A phenylalanine lies near the middle of a helical stretch on the pyruvoyl-dependent arginine decarboxylase AaxB, with a tyrosine toward one end, an isoleucine toward the other and charged side chains scattered between. This is the surface our 92-residue minibinder faces. Every structure and outcome here comes from computation, and none has been checked by experiment.

The target sequence is: MANPLSGKPEKFFMAAGAAEGPTELNAFDNALLKAGIGNYNLLKVSSIIPPDSRKVDSVDLPAGSLLPIAYGSVCSSEPGRLISAAVAVGLPVNRGCVGIIAEIAGEFDEDYARQRARFMAEQALIARGCEIKEILVISSSIEVVGPSCAFAGVAVW

The starting binder is: NDEDDEEEYEEMQAVLAEADEFADELEGSEEFLEFLRENPGSREGQAAASNYRWLRFVVDHGKRKGRRARLSREERAEFRSAFRSLVRAAAQ

Co-folded model of the target and the binder:
């Protein structure tokens, strides 16, 4: 685990959070804290969970570690806007198939974000010829008053 | 502007109505329903089921949003995209 880029990830953690802050950057940082990953340097990856990876309930890396993560985020300071982020994990029946991460974020309601992410994960498994076992979804949403962010992602390590 | 908003609303309603009618046709098609039952794990069966579930959600969600400006520009664009995708899949 000292170098997450040198080995095949074995675990994944689904994280979501939405928050306000005095600036959009502070709101983003606050959203990461609510999501349980605020003390890591995020290294964005695209969409793949290695076969047979396990879902875990927290990140067990030292503070300041690089954390590989596929995520969507959206920030806004315009009062009255509704922003949402969602991520879906598609888990295949076939042991040789990869798991899929699909993310979306933008100005739409949370239910839309969740269903869109689910659809995207389904289609990605189907495109690979993999039978869908399960789709897991996590999301966040916030109505903007002051600077705000919504975040959703899947960390792998 | 109000004229662009009214045009966009009317276009969206036409898309939703067409999608609703198409979804109803699929639901009433014994051939389609039998295809889904016979092909639950295949690529083609899963694609048909996934596209149908998304189409039905898009239609129902659009109806709940109605005429009010609760649909964002992004949501409207996604609805149009979902319909085109399902039409393409159905042509297979």
């Amino acid at each position: 685990m000292a170098n997450p880029l040198s080995g095949k990830p074995e675990k994944f953690f689904m994280a979501a959070g939405a928050a306000e802050g005095p600036t959009e950057l502070n709101a983003f940082d606050n959203a990461l804290l609510k999501a349980g990953i605020g003390n890591y340097n995020l290294l964005k990856v695209s969409s793949i969970i290695p076969p047979d990876s396990r879902k875990v309930d927290s990140v067990d890396l030292p503070a300041g570690s690089l954390l590989p993560i596929a995520y969507g985020s959206v920030c806004s300071s315009e009062p009255g806007r509704l922003i949402s982020a969602a991520v879906a994990v598609g888990l295949p029946v076939n042991r040789g198939c990869v798991g899929i991460i699909a993310e979306i974020a933008g100005e739409f309601d949370e239910d839309y974000a969740r269903q869109r992410a689910r659809f995207m994960a389904e289609q990605a498994l189907i495109a690979r010829g993999c039978e869908i076992k399960e789709i897991l979804v996590i999301s966040s949403s916030i109505e903007v008053v002051g600077p705000s962010c919504a975040f959703a992602g899947v960390a792998v390590w | 502007n109000d004229e662009d908003d009214e045009e966009e609303y009317e276009e969206m309603q036409a898309v939703l109505a067409e999608a609703d009618e198409f979804a109803d046709e699929l639901e009433g098609s014994e051939e389609f329903l039998e295809f889904l039952r016979e092909n639950p794990g295949s690529r083609e069966g899963q694609a048909a089921a996934s596209n149908y579930r998304w189409l039905r959600f898009v239609v129902d969600h659009g109806k709940r949003k109605g005429r009010r400006a609760r649909l964002s520009r992004e949501e409207r664009a996604e609805f149009r995209s979902a319909f085109r995708s399902l039409v393409r899949a159905a042509a297979q």

The binder lays its third helix along the site, with some support from its fourth. All replacements are in the binder, and every residue numbered above 100 belongs to the target. The starting design is our first running best.

## Variant 1: positions 43, 50 and 75

Against the target, arginine 43 to leucine, serine 50 to threonine and glutamate 75 to methionine make for an essentially unchanged binder in the prediction. Leu43 reaches the target's 129–131 loop, and Met75 adds Phe108 to the existing Tyr112 contact. Thr50 keeps the serine's hydrogen bond to Gln123 but loses the one to Glu122. Gains and losses may simply cancel.

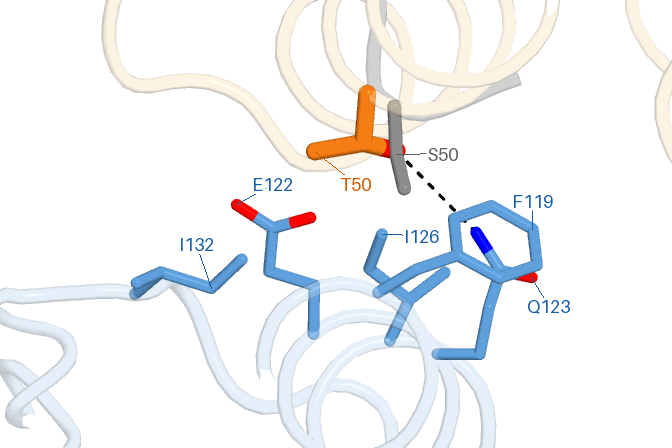
Serine 50 to threonine near Glu122 and Gln123, with the old side chain gray, the new one orange and target residues blue. In every panel, a dashed line is a polar contact in that particular model; the text goes by what most predictions agree on, which may be fewer bonds.

## Variant 2: positions 47, 54 and 75

Alanine 47 to serine, tryptophan 54 to glutamate and glutamate 75 to tryptophan together appear neutral for predicted binding. Trp54 lies across the target's Tyr112, Gln115, Arg116 and Phe119. Glu54 still touches Phe119, hydrogen-bonds to Gln115 and forms a salt bridge with Arg116, so polar contacts may compensate for the missing ring. Trp75 leans on Arg116, while Ser47, like the alanine, hardly reaches the target.

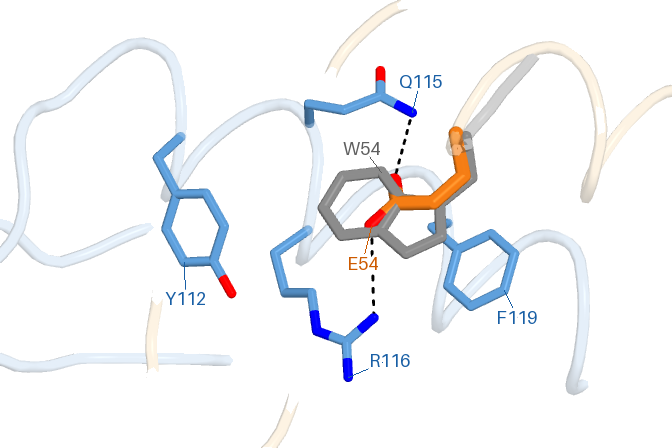
Tryptophan 54 to glutamate among the target's Tyr112, Gln115, Arg116 and Phe119.

## Variant 3: positions 50, 53 and 75

With serine 50 to alanine, arginine 53 to lysine and glutamate 75 to isoleucine, modelled binding holds steady. Ala50 gives up the hydrogen bonds to the target's Glu122 and Gln123, Lys53 preserves the salt bridge to Glu122, and Ile75 only grazes Tyr112. The serine's hydroxyl seems dispensable, at least in this combination.

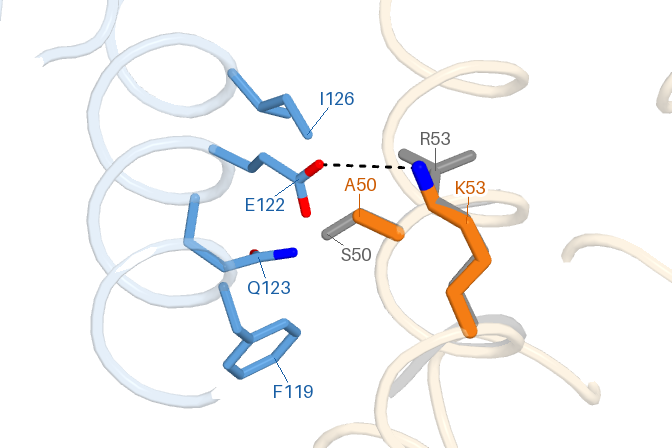
Serine 50 to alanine and arginine 53 to lysine beside the target's Glu122 and Gln123.

## Variant 4: position 78

All told, the glutamate 78 to alanine variant is predicted to bind no differently. The fourth helix loses a salt bridge to the target's Arg116 at no evident cost. Exposed ion pairs are often worth little, since water solvates the separated charges well.

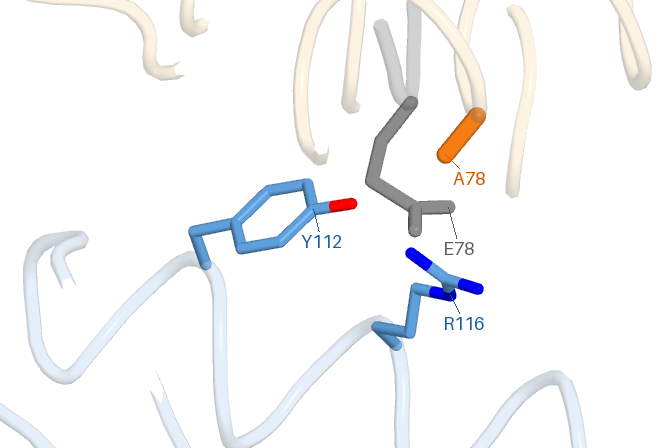
Glutamate 78 to alanine opposite the target's Tyr112 and Arg116.

## Variant 5: position 64

Next to the running best, the arginine 64 to lysine variant is expected to bind about equally well. The arginine, late in the third helix, pairs with the target's Asp111, whereas the lysine keeps the charge but scarcely makes contact. This salt bridge also looks expendable.

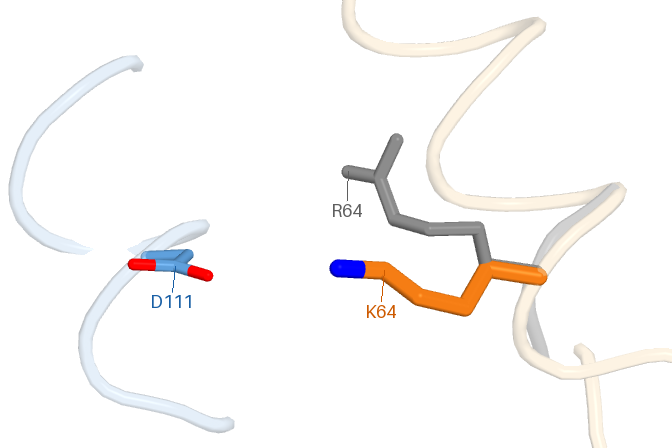
Arginine 64 to lysine near the target's Asp111.

## Variant 6: position 74

Glutamate 74 to methionine leaves the binder much the same in the model. Neither side chain makes lasting contact with the target from this spot on the fourth helix, so the added hydrophobic surface presumably goes unused.

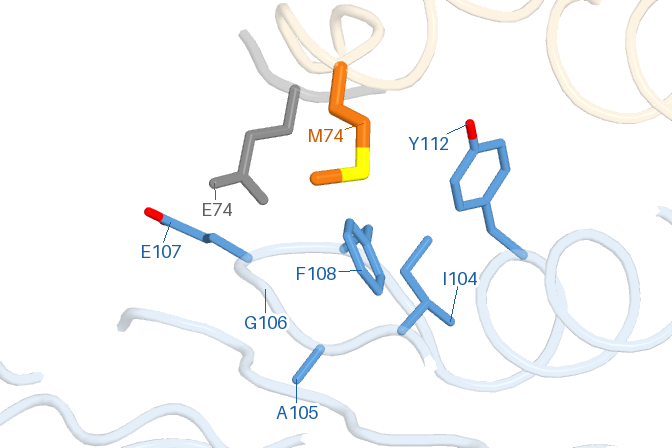
Glutamate 74 to methionine, with the target's Phe108 and Tyr112 among the residues drawn.

## Variant 7: position 54

Tryptophan 54 to isoleucine appears to compromise predicted binding severely. The complex can no longer be placed reliably, so we have no new contacts to read. My inference is that a short, beta-branched side chain can neither cover the target's Arg116 and Phe119 as the ring does nor offer the polar substitutes that glutamate does.

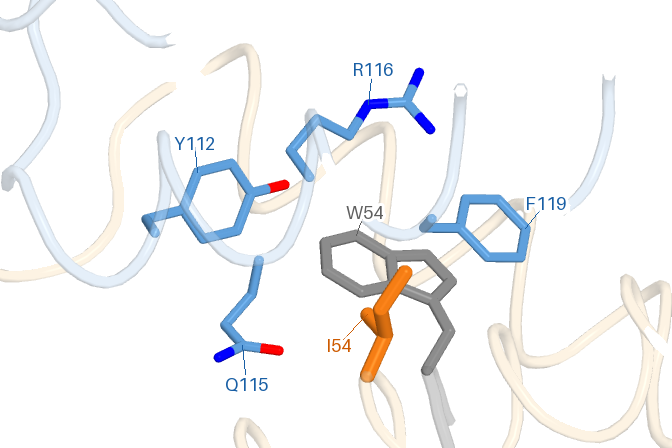
Tryptophan 54 to isoleucine, laid onto the earlier design's pose beside the target's Arg116 and Phe119.

## Variant 8: position 57

With phenylalanine 57 to arginine, computed binding weakens. The arginine still lies against the target's Asp111, Tyr112 and Gln115, and it adds salt bridges to Asp109 and Asp111. However, the binder's His61 loses its hydrogen bond to Asp109, and Arg64 its bridge to Asp111. The new charge seems to take over its neighbours' partners while giving up a well-fitting ring.

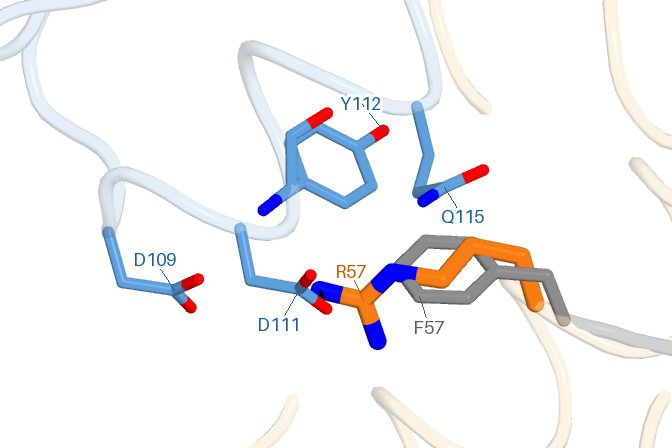
Phenylalanine 57 to arginine among the target's Asp109, Asp111, Tyr112 and Gln115.

## Variant 9: positions 57, 74 and 79

Taken together, phenylalanine 57 to lysine, glutamate 74 to aspartate and phenylalanine 79 to methionine give weaker predicted binding. Lys57 pairs with the target's Asp111 and touches Gln115, but abandons Tyr112. Positions 74 and 79 stay off the interface. Losing Phe57 is the obvious suspect, though removing Phe79 could also disturb the binder's own fold.

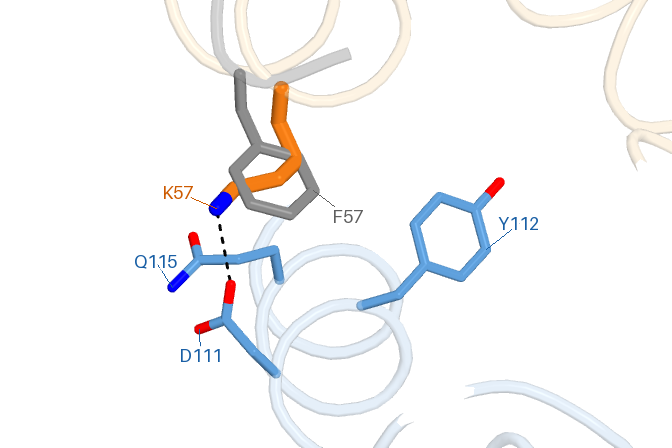
Phenylalanine 57 to lysine beside the target's Asp111, Tyr112 and Gln115.

## Variant 10: position 47

Next to the running best, the alanine 47 to leucine variant is predicted to bind better. The alanine merely brushes the target's Gln123 and Ile126, while leucine extends far enough to rest against Ile126. It probably buries hydrophobic surface there, and it is well suited to a helix. This variant becomes the running best, and Leu47 is carried forward.

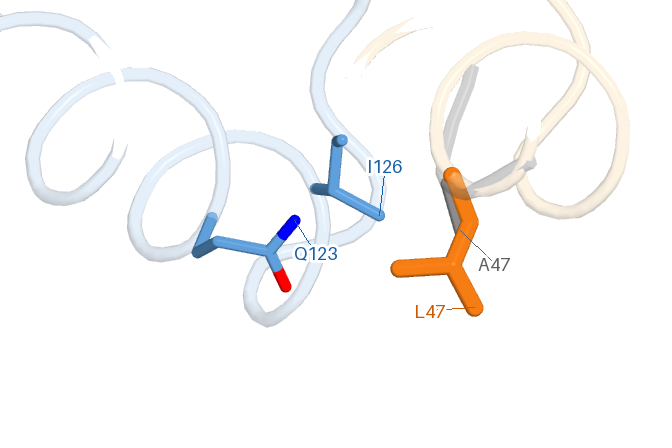
Alanine 47 to leucine beside the target's Gln123 and Ile126.

## Variant 11: position 75

Against the target, glutamate 75 to glutamine makes for a worse binder in the calculation. In the running best, Glu75 both touches and hydrogen-bonds to the target's Tyr112, and glutamine keeps only the touch. That bond may matter here, but hydrophobic replacements were tolerated in earlier combinations lacking Leu47, so I would not call the carboxylate essential.

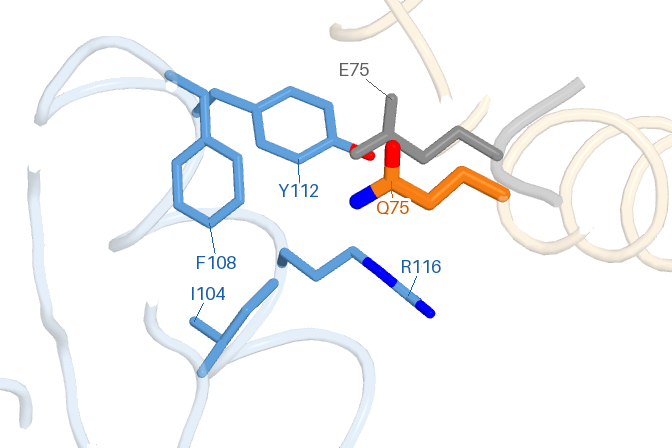
Glutamate 75 to glutamine near the target's Phe108, Tyr112 and Arg116.

## Variant 12: position 54

Tryptophan 54 to tyrosine appears neutral for modelled binding. The smaller ring retains only Phe119 among the tryptophan's target partners, and the binder's Arg64 lets go of Asp111. An aromatic contact with Phe119 may therefore supply much of what the tryptophan offers.

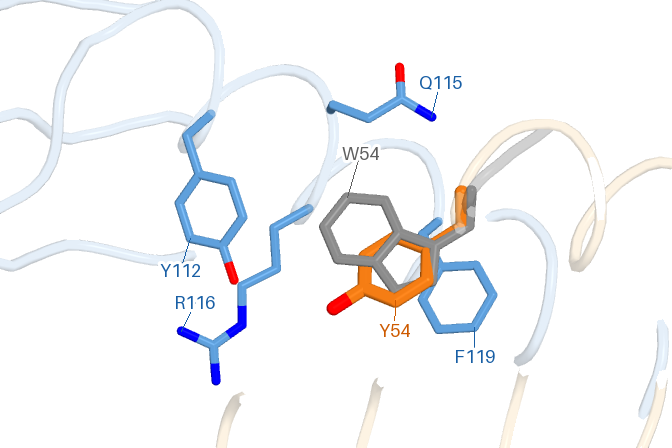
Tryptophan 54 to tyrosine among the target's Tyr112, Gln115, Arg116 and Phe119.

## Variant 13: positions 46, 53 and 57

With glutamine 46 to methionine, arginine 53 to histidine and phenylalanine 57 to arginine, predicted binding weakens sharply. Met46 fills the same place by the target's Ile126, Glu131 and Ile132, but cannot reproduce the glutamine's hydrogen bonds to the backbone of Cys130 and Ile132. His53 loses the Glu122 salt bridge, and Arg57 touches only Gln115. The helix loosens along its length, and we cannot apportion the damage.

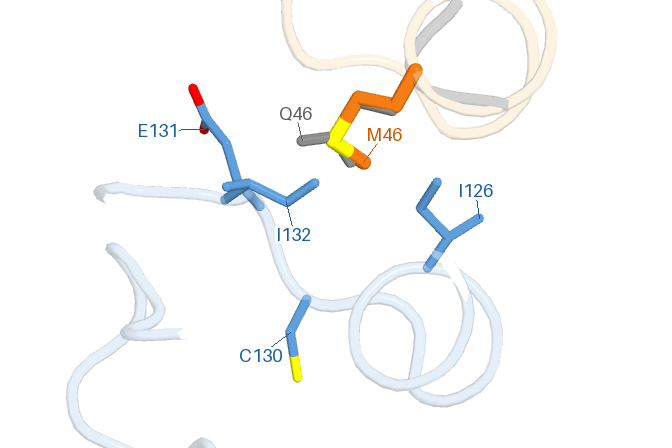
Glutamine 46 to methionine beside the target's Ile126, Cys130, Glu131 and Ile132.

## Variant 14: position 64

All told, the arginine 64 to tyrosine variant is expected to bind far more weakly. Tyr64 finds no stable partner, and the binder's His61 no longer nestles against the target's Asp109. The missing Asp111 bridge cannot explain so large a drop, because lysine loses it harmlessly. Positive charge near these aspartates may matter, or the ring may be awkward here, but the contacts do not settle it.

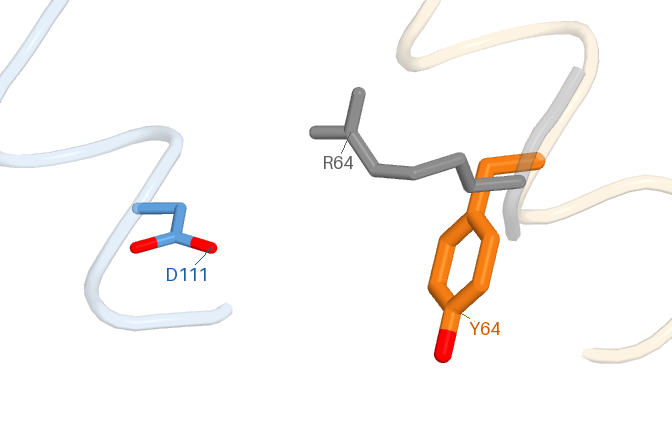
Arginine 64 to tyrosine near the target's Asp111.

## Variant 15: positions 41, 50 and 57

Next to the running best, the variant with glycine 41 to histidine, serine 50 to glutamate and phenylalanine 57 to leucine binds far worse in the prediction. No dependable arrangement of the complex emerges. Glu50 would put a negative charge against the target's Glu122, where small neutral residues have been tolerated. Losing the ring at 57, or a flexible loop glycine near the target's Glu131, could also contribute.

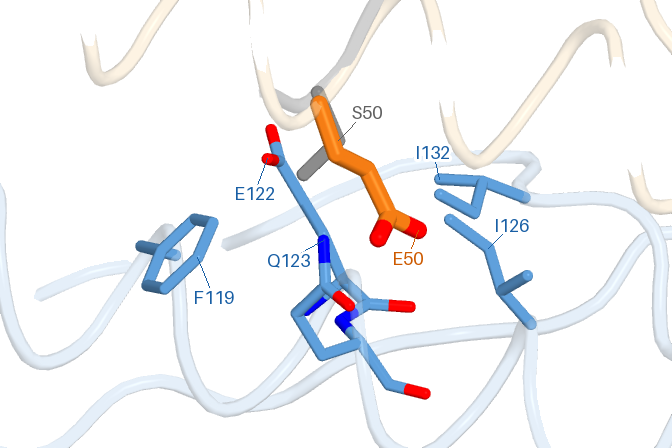
Serine 50 to glutamate, laid onto the earlier design's pose near the target's Glu122 and Gln123.

## Variant 16: positions 54, 61 and 62

Against the target, tryptophan 54 to phenylalanine, histidine 61 to arginine and glycine 62 to asparagine make for a better predicted binder. Phe54 rests against the target's Arg116 and Phe119. Arg61 turns the histidine's hydrogen bond with Asp109 into a salt bridge and stays against Tyr112, although the binder's Arg64 releases Asp111. Asn62 makes no lasting contact, but replacing glycine might steady the helix. No single replacement can claim the gain, and all three pass into the new running best.

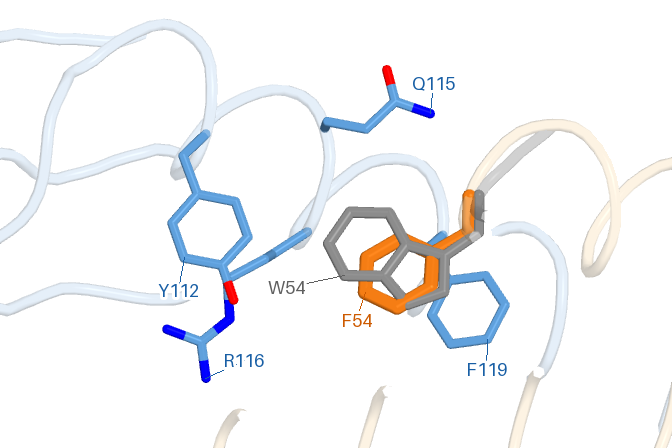
Tryptophan 54 to phenylalanine among the target's Tyr112, Gln115, Arg116 and Phe119.

## Variant 17: positions 53, 54 and 82

Arginine 53 to histidine, phenylalanine 54 to leucine and alanine 82 to tyrosine appear to compromise computed binding heavily. The model cannot settle on a binding position. His53 probably forfeits the bridge to the target's Glu122, Leu54 recalls the poor showing of isoleucine, and Tyr82 may crowd Phe119, which the alanine just grazes. Any of these could be responsible.

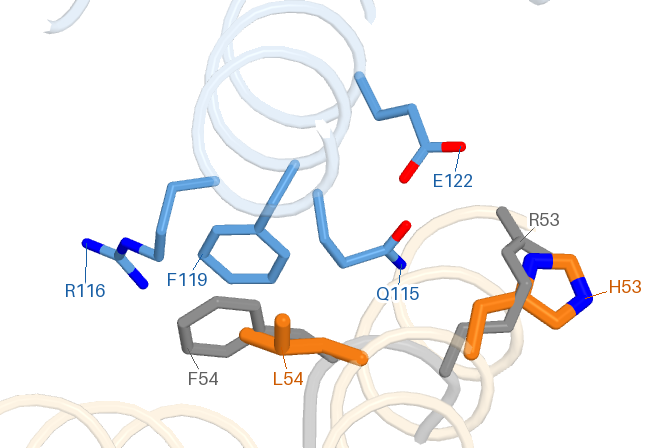
Phenylalanine 54 to leucine and arginine 53 to histidine, facing the target's Arg116, Phe119 and Glu122.

## Variant 18: positions 9, 61 and 92

With tyrosine 9 to aspartate, arginine 61 to lysine and glutamine 92 to arginine, predicted binding weakens. Lys61 forms salt bridges with the target's Asp109 and Asp111 but leaves Tyr112, which both histidine and arginine touch. A flat side-chain group against that ring may be worth more than another ion pair. Positions 9 and 92 lie away from the interface, though Asp9 could destabilize the first helix.

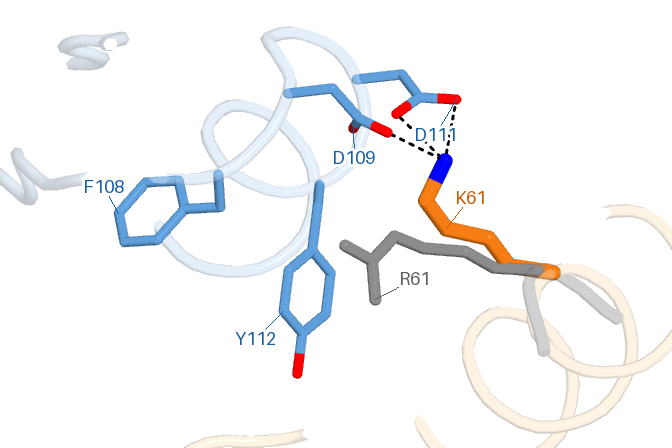
Arginine 61 to lysine near the target's Asp109, Asp111 and Tyr112.

## What the target wants

The best design overall is variant 16, which differs from the start by Leu47, Phe54, Arg61 and Asn62. It is predicted to bind far better than the starting design, and its interface is modelled with confidence.

Its sequence is: NDEDDEEEYEEMQAVLAEADEFADELEGSEEFLEFLRENPGSREGQLAASNYRFLRFVVDRNKRKGRRARLSREERAEFRSAFRSLVRAAAQ

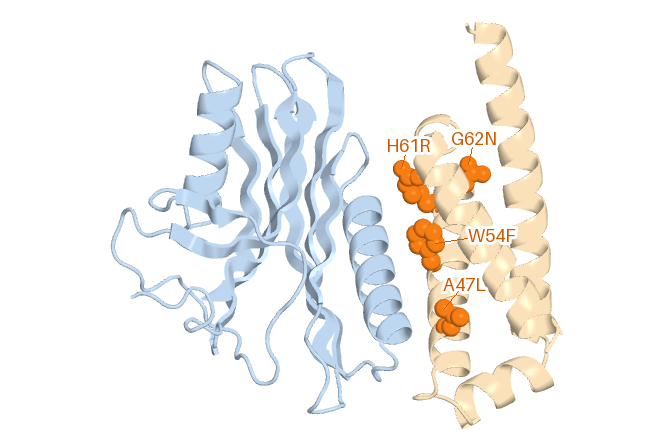
The whole final complex, with the target pale blue, the binder pale orange and side chains that differ from the start as orange spheres.

The predictions favor a binder whose third helix carries the interface through a row of nonpolar contacts. Leucine at 47 against the target's Ile126 is the one isolated gain. Position 54 does well with an aromatic ring against Phe119, although glutamate is tolerated in one combination. Phenylalanine at 57 belongs against Tyr112 and Gln115, since every variant that replaces it fares worse.

Around that row, the predictions favor keeping Gln46 against the target's loop backbone, a small neutral residue at 50, and arginine or lysine at 53 for Glu122. At the acidic end they favor Arg61, which meets both Asp109 and Tyr112, and a positive residue at 64. Glu75 is best retained beside Tyr112, whereas 74 and 78 seem permissive.

The clearest things to avoid are isoleucine at 54, arginine at 57, tyrosine at 64 and glutamine at 75. Glutamate at 50, histidine at 53 and leucine at 54 are suspect too, though seen only alongside other replacements. On this surface, the predictions do not reward giving up a good contact with Tyr112 or its neighbours for an extra salt bridge.